Interviewer: How does a small protein grip a surface where aromatic rings, which favor burial, sit among acidic side chains that need water or a polar partner? That is the problem on this DUF642 domain-containing protein from Sphingomonas.

The target sequence is: MIRSIIAVGLAAIGLHAGTASAQNLVVNGSFETNTLGSGNYRDMLVGSSDLPGWTIIGPSGTHISQVDRNYAGNAGYTFPAQDGLLWVDLAGYSDNAADGVQQTVATMIGASYDFNFYLGNVSGGAFGTQSLVNVVLNGVSFSCVNTTQTQNLTWQPCGRSFVATSATTTFSISNGDPTSDYSSAIDNVVLQLSATQPGGVPEPATWASIIVGFGAMGGVLRRRKRDAMALA

The starting minibinder, of 81 residues, is: LEAQSDLSLDALRRARRSYRDGDGDSPELKALERALAKMLAYGDTPDEAADRVEAMTRQLGGNPSDEDLEFVREIARRVAA

Computed backbone of the complex, before any changes:
């Protein structure tokens, strides 16, 4: 697959040659770094280090939960993870406050990135009617909502692309409706370099100002392909 | 202070007073009941849910008495019924 994409993508990308730039920049994006044991969950205070790689944000004294996919509700609920074993419930039971998770990652100014995650919902009883989250991504806010009525945790994608404006990018995902949303499930958070960059396909022609700007980072491959560097 | 958790020791003690006074509309009692209901829906037994409330109360700096903990267990059992 990667080698096939590289062969096809030489016209579309300059880089999805399986390089580290295809890697997820989010540390612990699927919430799998720690373990809970099958069928467990735990509560994590705002400000604690309980979720490796993440800052847990929100009002002091409130908390979010980390949940194992095999946790089975007493009233016929099931809670499958979107990815792996564990997922995060931003609502916890401190549900009058908007709790969230935040990271800051290194980015290249002017490069395009894709930010994506999954938003899950269960409904009825203690879980309310929907899951709504607010995302702040590089200072720009947007919301996602999952209104699927179900007792079996069901996931929908959420995300957007952006162009980095700084050497670091901060993002957060927070519970957005603490009065009616008692289960805002998130999983599989990914921030990665987009396959397509501003200025089009990374073919020889369109590219000089970005390539020169990344000359030290572009490495041997780009110097070989771009003969625009002052090595000559 | 005003941003105190619904599971702080002070919140639990206000919920207990309201419960004993027959005030079922108390915000503190309703918040405790909602938290316990969610834990039960996740699959906790009443005792497991009460143990989670105790753990969180202690993490918030409270030192709950046996009476505080028995109150939480009583509410957990009632919510589960």
């Amino acid at each position: 697959m990667i080698r096939s994409i590289i062969a096809v993508g030489l016209a579309a990308i300059g880089l999805h040659a399986g390089t580290a730039s295809a890697q997820n920049l989010v540390v612990n994006g699927s919430f799998e770094t720690n373990t809970l044991g099958s069928g467990n969950y735990r509560d994590m205070l705002v400000g604690s280090s309980d979720l490796p790689g993440w800052t847990i944000i929100g009002p002091s004294g409130t908390h979010i939960s980390q949940v194992d996919r095999n946790y089975a509700g007493n009233a016929g609920y099931t809670f499958p993870a979107q990815d792996g074993l564990l997922w995060v419930d931003l609502a916890g039971y401190s549900d009058n406050a908007a709790d969230g998770v935040q990271q800051t990652v290194a980015t290249m100014i002017g490069a395009s990135y894709d930010f994506n995650f999954y938003l899950g919902n269960v409904s009825g009883g203690a879980f309310g009617t929907q899951s709504l989250v607010n995302v702040v991504l590089n200072g720009v806010s947007f919301s996602c909502v999952n209104t699927t009525q179900t007792q079996n945790l069901t996931w929908q994608p959420c995300g957007r692309s952006f162009v980095a404006t700084s050497a670091t990018t901060t993002f957060s995902i927070s519970n957005g409706d603490p009065t009616s949303d008692y289960s805002s499930a998130i999983d599989n958070v990914v921030l990665q370099l987009s396959a397509t960059q501003p200025g089009g396909v990374p073919e020889p022609a369109t590219w000089a100002s970005i390539i020169v700007g990344f000359g030290a980072m572009g490495g041997v491959l780009r110097r070989r392909k771009r003969d625009a560097m002052a090595l000559a | 202070l005003e941003a105190q958790s619904d599971l702080s020791l002070d919140a639990l003690r206000r919920a207990r007073r309201s419960y004993r006074d027959g005030d079922g509309d108390s915000p503190e009692l309703k918040a405790l009941e909602r938290a316990l209901a969610k834990m039960l829906a996740y699959g906790d037994t009443p005792d497991e849910a009460a143990d989670r409330v105790e753990a969180m109360t202690r993490q918030l700096g409270g030192n709950p008495s046996d009476e505080d903990l028995e109150f939480v267990r009583e509410i957990a059992r009632r919510v589960a019924a």

Designer: It meets the target's strands and loops mainly through its second and third helices and the loop between them. Every structure and binding outcome here comes from computational prediction rather than measurement.

Interviewer: What happens with D6E/A41G/Q59N?

Designer: This candidate is predicted to bind more weakly. In the starting binder, Ala41 of helix 2 rests against target Phe127 and shares a backbone hydrogen bond with target Asn74, while the binder's Asp6 and Gln59 make little or no contact. Glycine may cost both packing and helix stability, but the candidate has no reliable pose to confirm that.

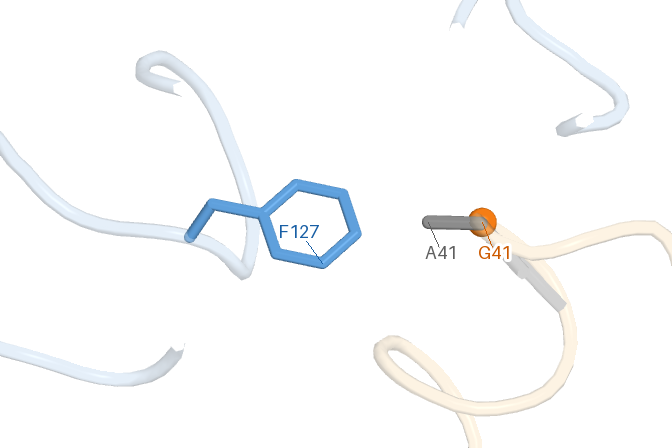
A41G is shown beside target Phe127, with the old side chain gray, the new one orange and the target blue. These views use one predicted model apiece and draw its polar contacts as dashes; a bond that most other predictions lack is treated as absent in the text.

Interviewer: And A3V/A35G/A41K?

Designer: It is predicted to impair binding. Binder Ala3, in a loop, only grazes the target, but Ala35 in helix 2 lies against target Tyr93. Removing that methyl group, or crowding target Phe127 with lysine, could be responsible; the new contacts are uncertain.

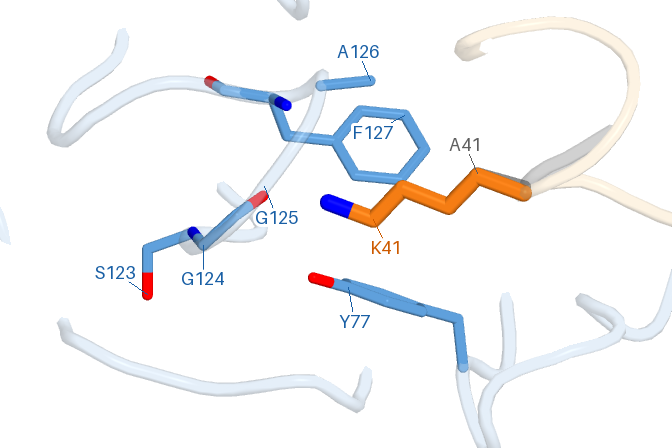
A41K is shown with target Tyr77, Ala126 and Phe127.

Interviewer: What about A3D/K38E?

Designer: The modelled interaction gets weaker. Binder Lys38, on helix 2, forms a salt bridge with target Asp89 and hydrogen bonds to the target backbone at Gly92 and Tyr182. No clear pose emerges, but glutamate cannot donate those bonds and would probably repel the aspartate.

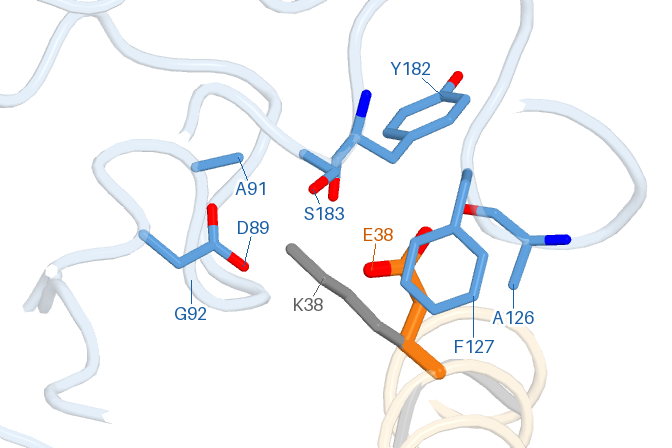
K38E is shown with target Asp89, Gly92, Phe127 and Tyr182.

Interviewer: How does A35T/Q59D fare?

Designer: It gives a predicted loss. Branched threonine may fit poorly where alanine meets target Tyr93, and aspartate brings negative charge to helix 3, where glutamine brushes target Leu45. With the placement unresolved and both changed together, neither can be singled out.

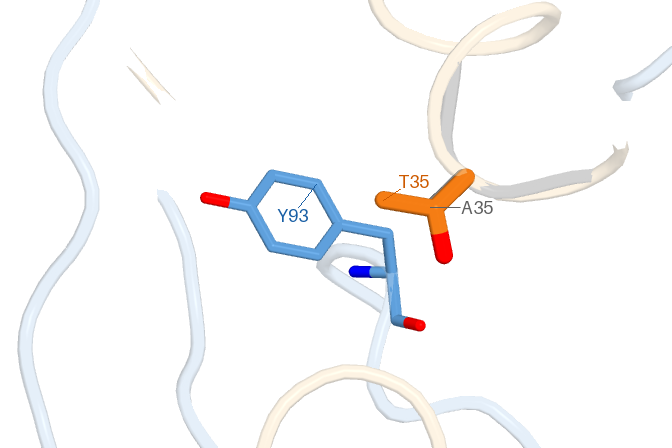
A35T is shown beside target Tyr93.

Interviewer: And M39W/R52E?

Designer: Binding is predicted to weaken, so the start remains the working design. Binder Met39, in helix 2, contacts target Tyr93, while Arg52, in helix 3, lies against target Tyr41 and hydrogen bonds to it. Tryptophan may be too bulky and glutamate a poor substitute for arginine's donors, though their contacts are unknown.

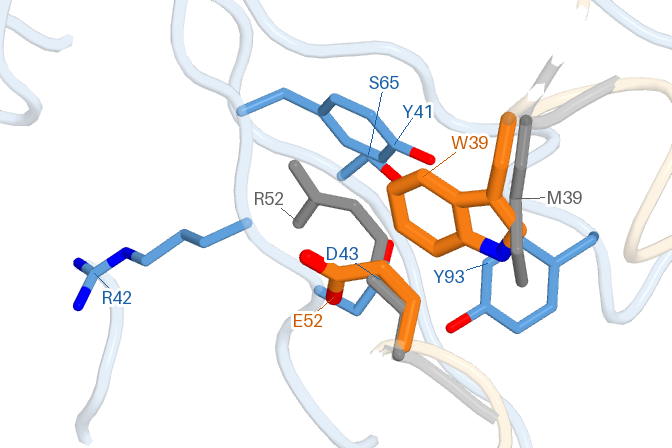
M39W/R52E is shown with target Tyr41, Asp43 and Tyr93.

Interviewer: What does L7N/L40F/L60R do?

Designer: It brings a large predicted gain and becomes the working design. On helix 3, binder Leu60 touches target Leu45 and Gly61; arginine there hydrogen bonds to the Gly61 backbone and forms a salt bridge with target Asp95. Binder loop position 7 gives up target Tyr93 and just brushes Asp95, while position 40 keeps its backbone bond to target Asn74.

Elsewhere, binder Arg34, Ala35 and Met39 gain packing, while Ser5 loses its hold on target Gly61 and binder Asp44 loses a hydrogen bond to target Tyr71. The new charge pair is a plausible cause, but its effect is not isolated.

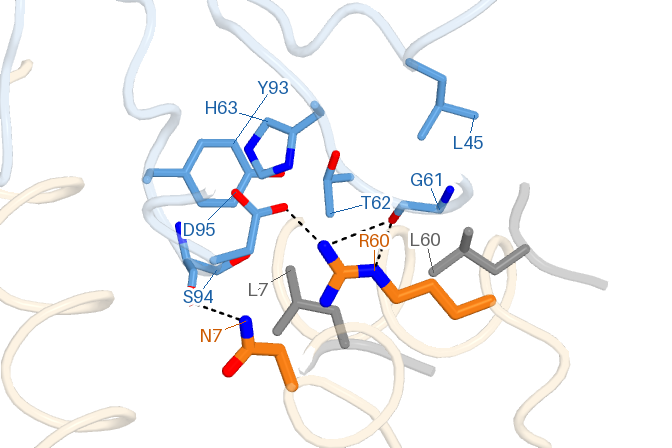
L60R and L7N are shown with target Leu45, Gly61, Tyr93 and Asp95.

Interviewer: From there, what of G43Y/Q59V/R60N?

Designer: That candidate is predicted to bind far more weakly. Binder Gly43, in the connecting loop, now bonds through its backbone to target Asn40, and tyrosine may not suit that turn. Valine could disturb the packing of binder Gln59 on target Leu45, and asparagine cannot keep the salt bridge to target Asp95. No dependable pose distinguishes these possibilities.

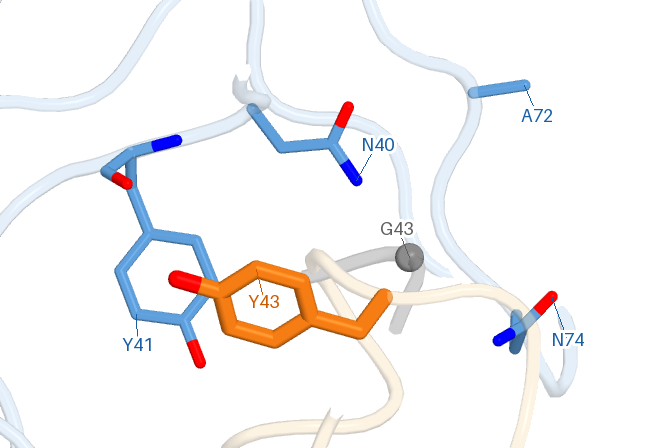
G43Y is shown with target Asn40, Tyr41, Ala72 and Asn74.

Interviewer: And F40E/Y42W/Q59S?

Designer: The predicted loss is large. Binder Tyr42, at the end of helix 2, nestles among the target's Tyr41, Val67, Phe79, Trp87 and Phe127 and hydrogen bonds to its Asp89. Tryptophan is larger and lacks the hydroxyl, so it may not fit. The new arrangement is uncertain, and the added acid or shorter serine could also contribute.

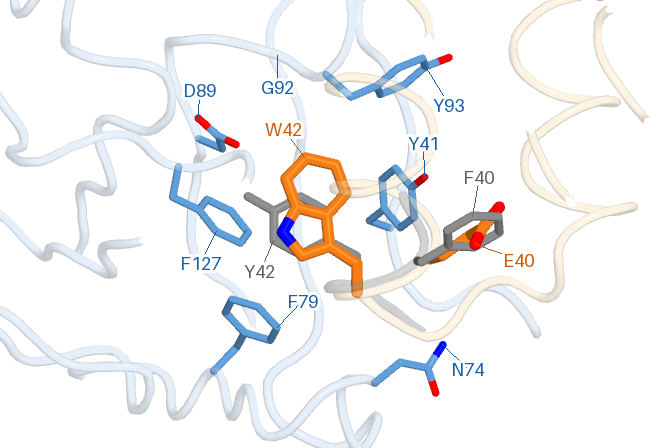
Y42W and F40E are shown with target Tyr41, Asn74, Phe79 and Asp89.

Interviewer: What comes of L36F/Q59R?

Designer: The modelled interaction gets much stronger, and both replacements carry forward. Binder Arg59 keeps glutamine's packing against target Leu45, adding a salt bridge to target Asp50 and a hydrogen bond to the backbone of target Asp43. Its long stem and charged tip seem well matched to this mixed patch. Binder Arg60 also gains a bond to target His63, while binder Asp44 loses a backbone bond to target Asn74. Position 36, on helix 2, has no consistent target contact before or after, so contacts cannot explain any part it plays.

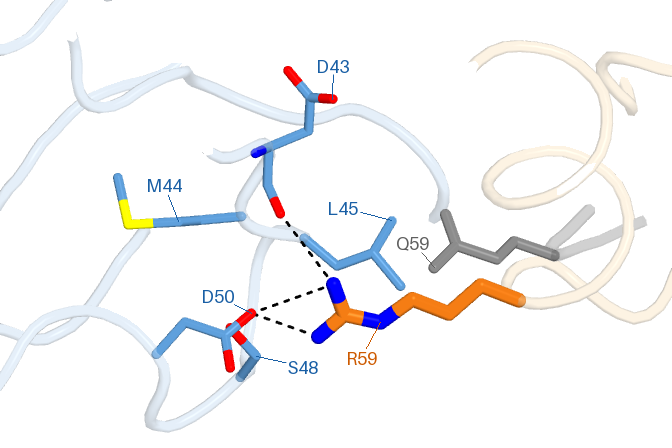
Q59R is shown with target Asp43, Leu45 and Asp50.

Interviewer: How about A41G/Y42W/M56I?

Designer: It is predicted to impair binding severely. Glycine removes the methyl that now meets target Tyr77 and Phe127, and tryptophan enlarges the neighboring ring. On helix 3, binder Met56 fits against target Leu45, His63 and Tyr93, which branched isoleucine may struggle to reach. The candidate cannot be placed reliably, so these remain inferences.

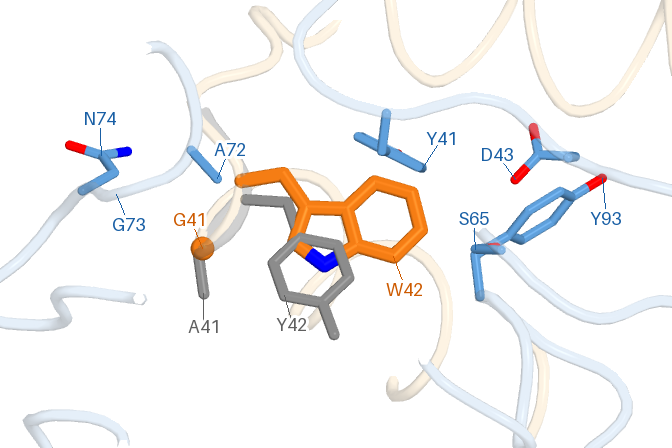
Y42W and A41G are shown with target Tyr41, Asn74 and Tyr93.

Interviewer: And Y42I/M56N?

Designer: Predicted binding is much weaker. Isoleucine offers neither a ring for the target's aromatic cluster nor a hydroxyl for its Asp89, and asparagine puts a short polar group in methionine's place. Either could matter, and no settled pose emerges.

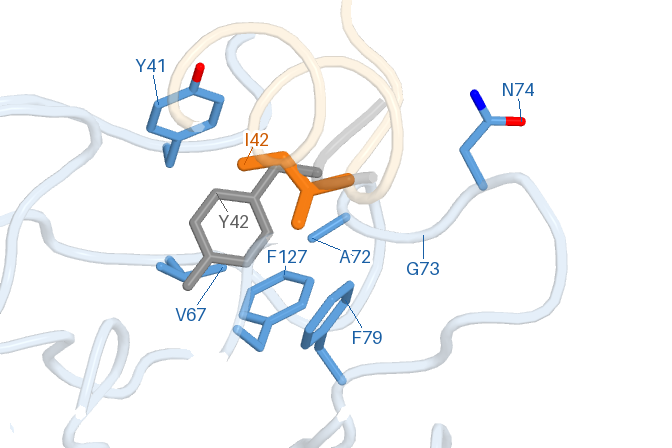
Y42I is shown with target Tyr41, Val67, Phe79 and Phe127.

Interviewer: What does K38E/A41I give?

Designer: A large predicted loss. As in the earlier K38E candidate, an acid replaces the partner of target Asp89. Isoleucine may also crowd target Tyr77 and Phe127 where alanine fits, although the resulting geometry is doubtful.

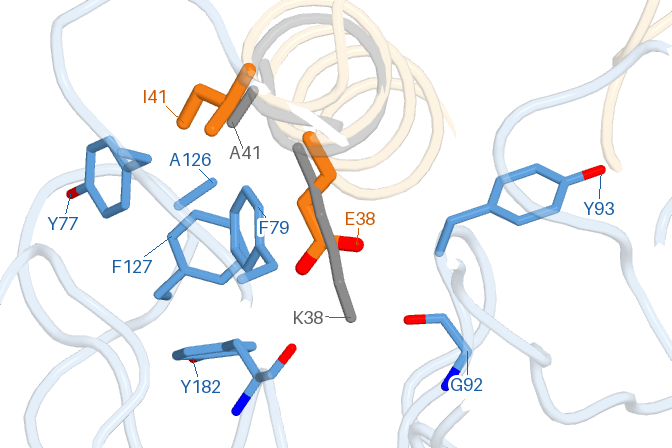
K38E/A41I is shown with target Tyr77, Gly92, Phe127 and Tyr182.

Interviewer: And K38Q/R52W?

Designer: The modelled interaction weakens sharply. In the working design, Lys38 pairs with target Asp89, and binder Arg52 pairs with target Asp43 while lying against target Tyr41 and Tyr93. The new contacts are unclear, but both replacements are neutral, suggesting that losing these charges may hurt even without reversing them. Tryptophan's bulk is another possibility.

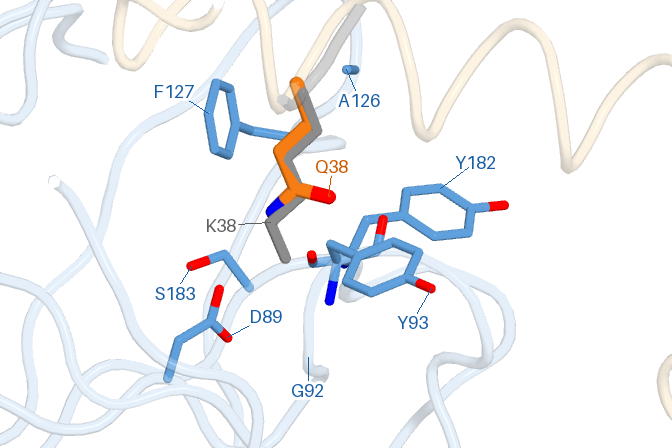
K38Q is shown with target Asp89, Gly92, Tyr93 and Tyr182.

Interviewer: What happens with M56Y/R60N?

Designer: It is predicted to bind much more weakly. Both new residues hydrogen bond to the backbone of target Gly61. However, binder Tyr56 keeps target His63 while losing Leu45 and Tyr93, and binder Asn60 lacks arginine's links to target Asp95 and His63. Binder Ala35 also slips off target Ser94. An added backbone bond apparently does not repay the lost packing and charge pairing.

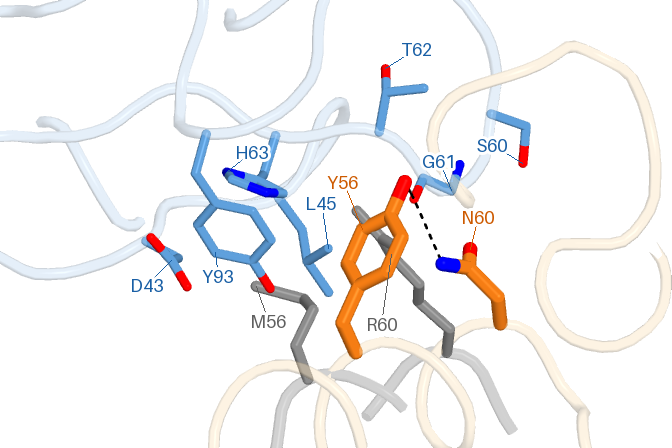
M56Y/R60N is shown with target Leu45, Gly61, His63 and Tyr93.

Interviewer: And M39W/R59M?

Designer: The predicted loss is again large. Methionine might still cover target Leu45, but it cannot reproduce arginine's bonds to target Asp50 and Asp43. Tryptophan may also fit badly against target Tyr93. There is no trustworthy pose to check either idea.

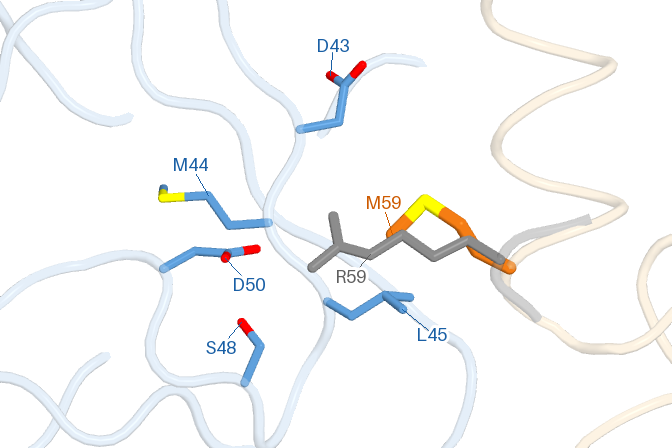
R59M is shown with target Asp43, Leu45 and Asp50.

Interviewer: Which design comes out best overall?

Designer: The one carrying L7N/L36F/L40F/Q59R/L60R. It is predicted to bind far more tightly than the start, with a confidently modelled interface.

Its sequence is: LEAQSDNSLDALRRARRSYRDGDGDSPELKALERAFAKMFAYGDTPDEAADRVEAMTRRRGGNPSDEDLEFVREIARRVAA

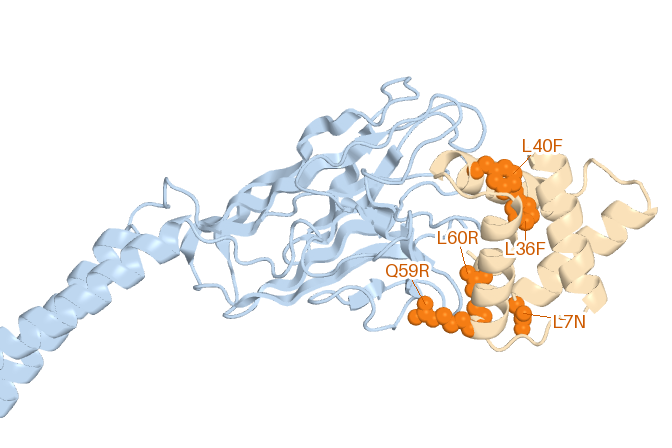
The whole final complex is shown with the target pale blue, the binder pale orange and the side chains that differ from the start as orange spheres.

Interviewer: So what does this target want from a binder?

Designer: The predictions favor long, positively charged side chains that reach the target's acids: binder Lys38 for Asp89, Arg52 for Asp43, Arg59 for Asp50 and Arg60 for Asp95. Each also packs against the target and hydrogen bonds to its backbone.

They also favor close fit around the target's rings. On the binder, that means Tyr42 with both its ring and its hydroxyl, small alanines at 35 and 41, and flexible methionines at 39 and 56. Binder positions 40 and 41 hold target Asn74 through their backbones.

The predictions disfavor candidates that neutralize or reverse those charges, resize the alanines, replace the tyrosine or methionines, or add bulk at binder Gly43. Because every candidate combines replacements, each preference at a single position remains an inference.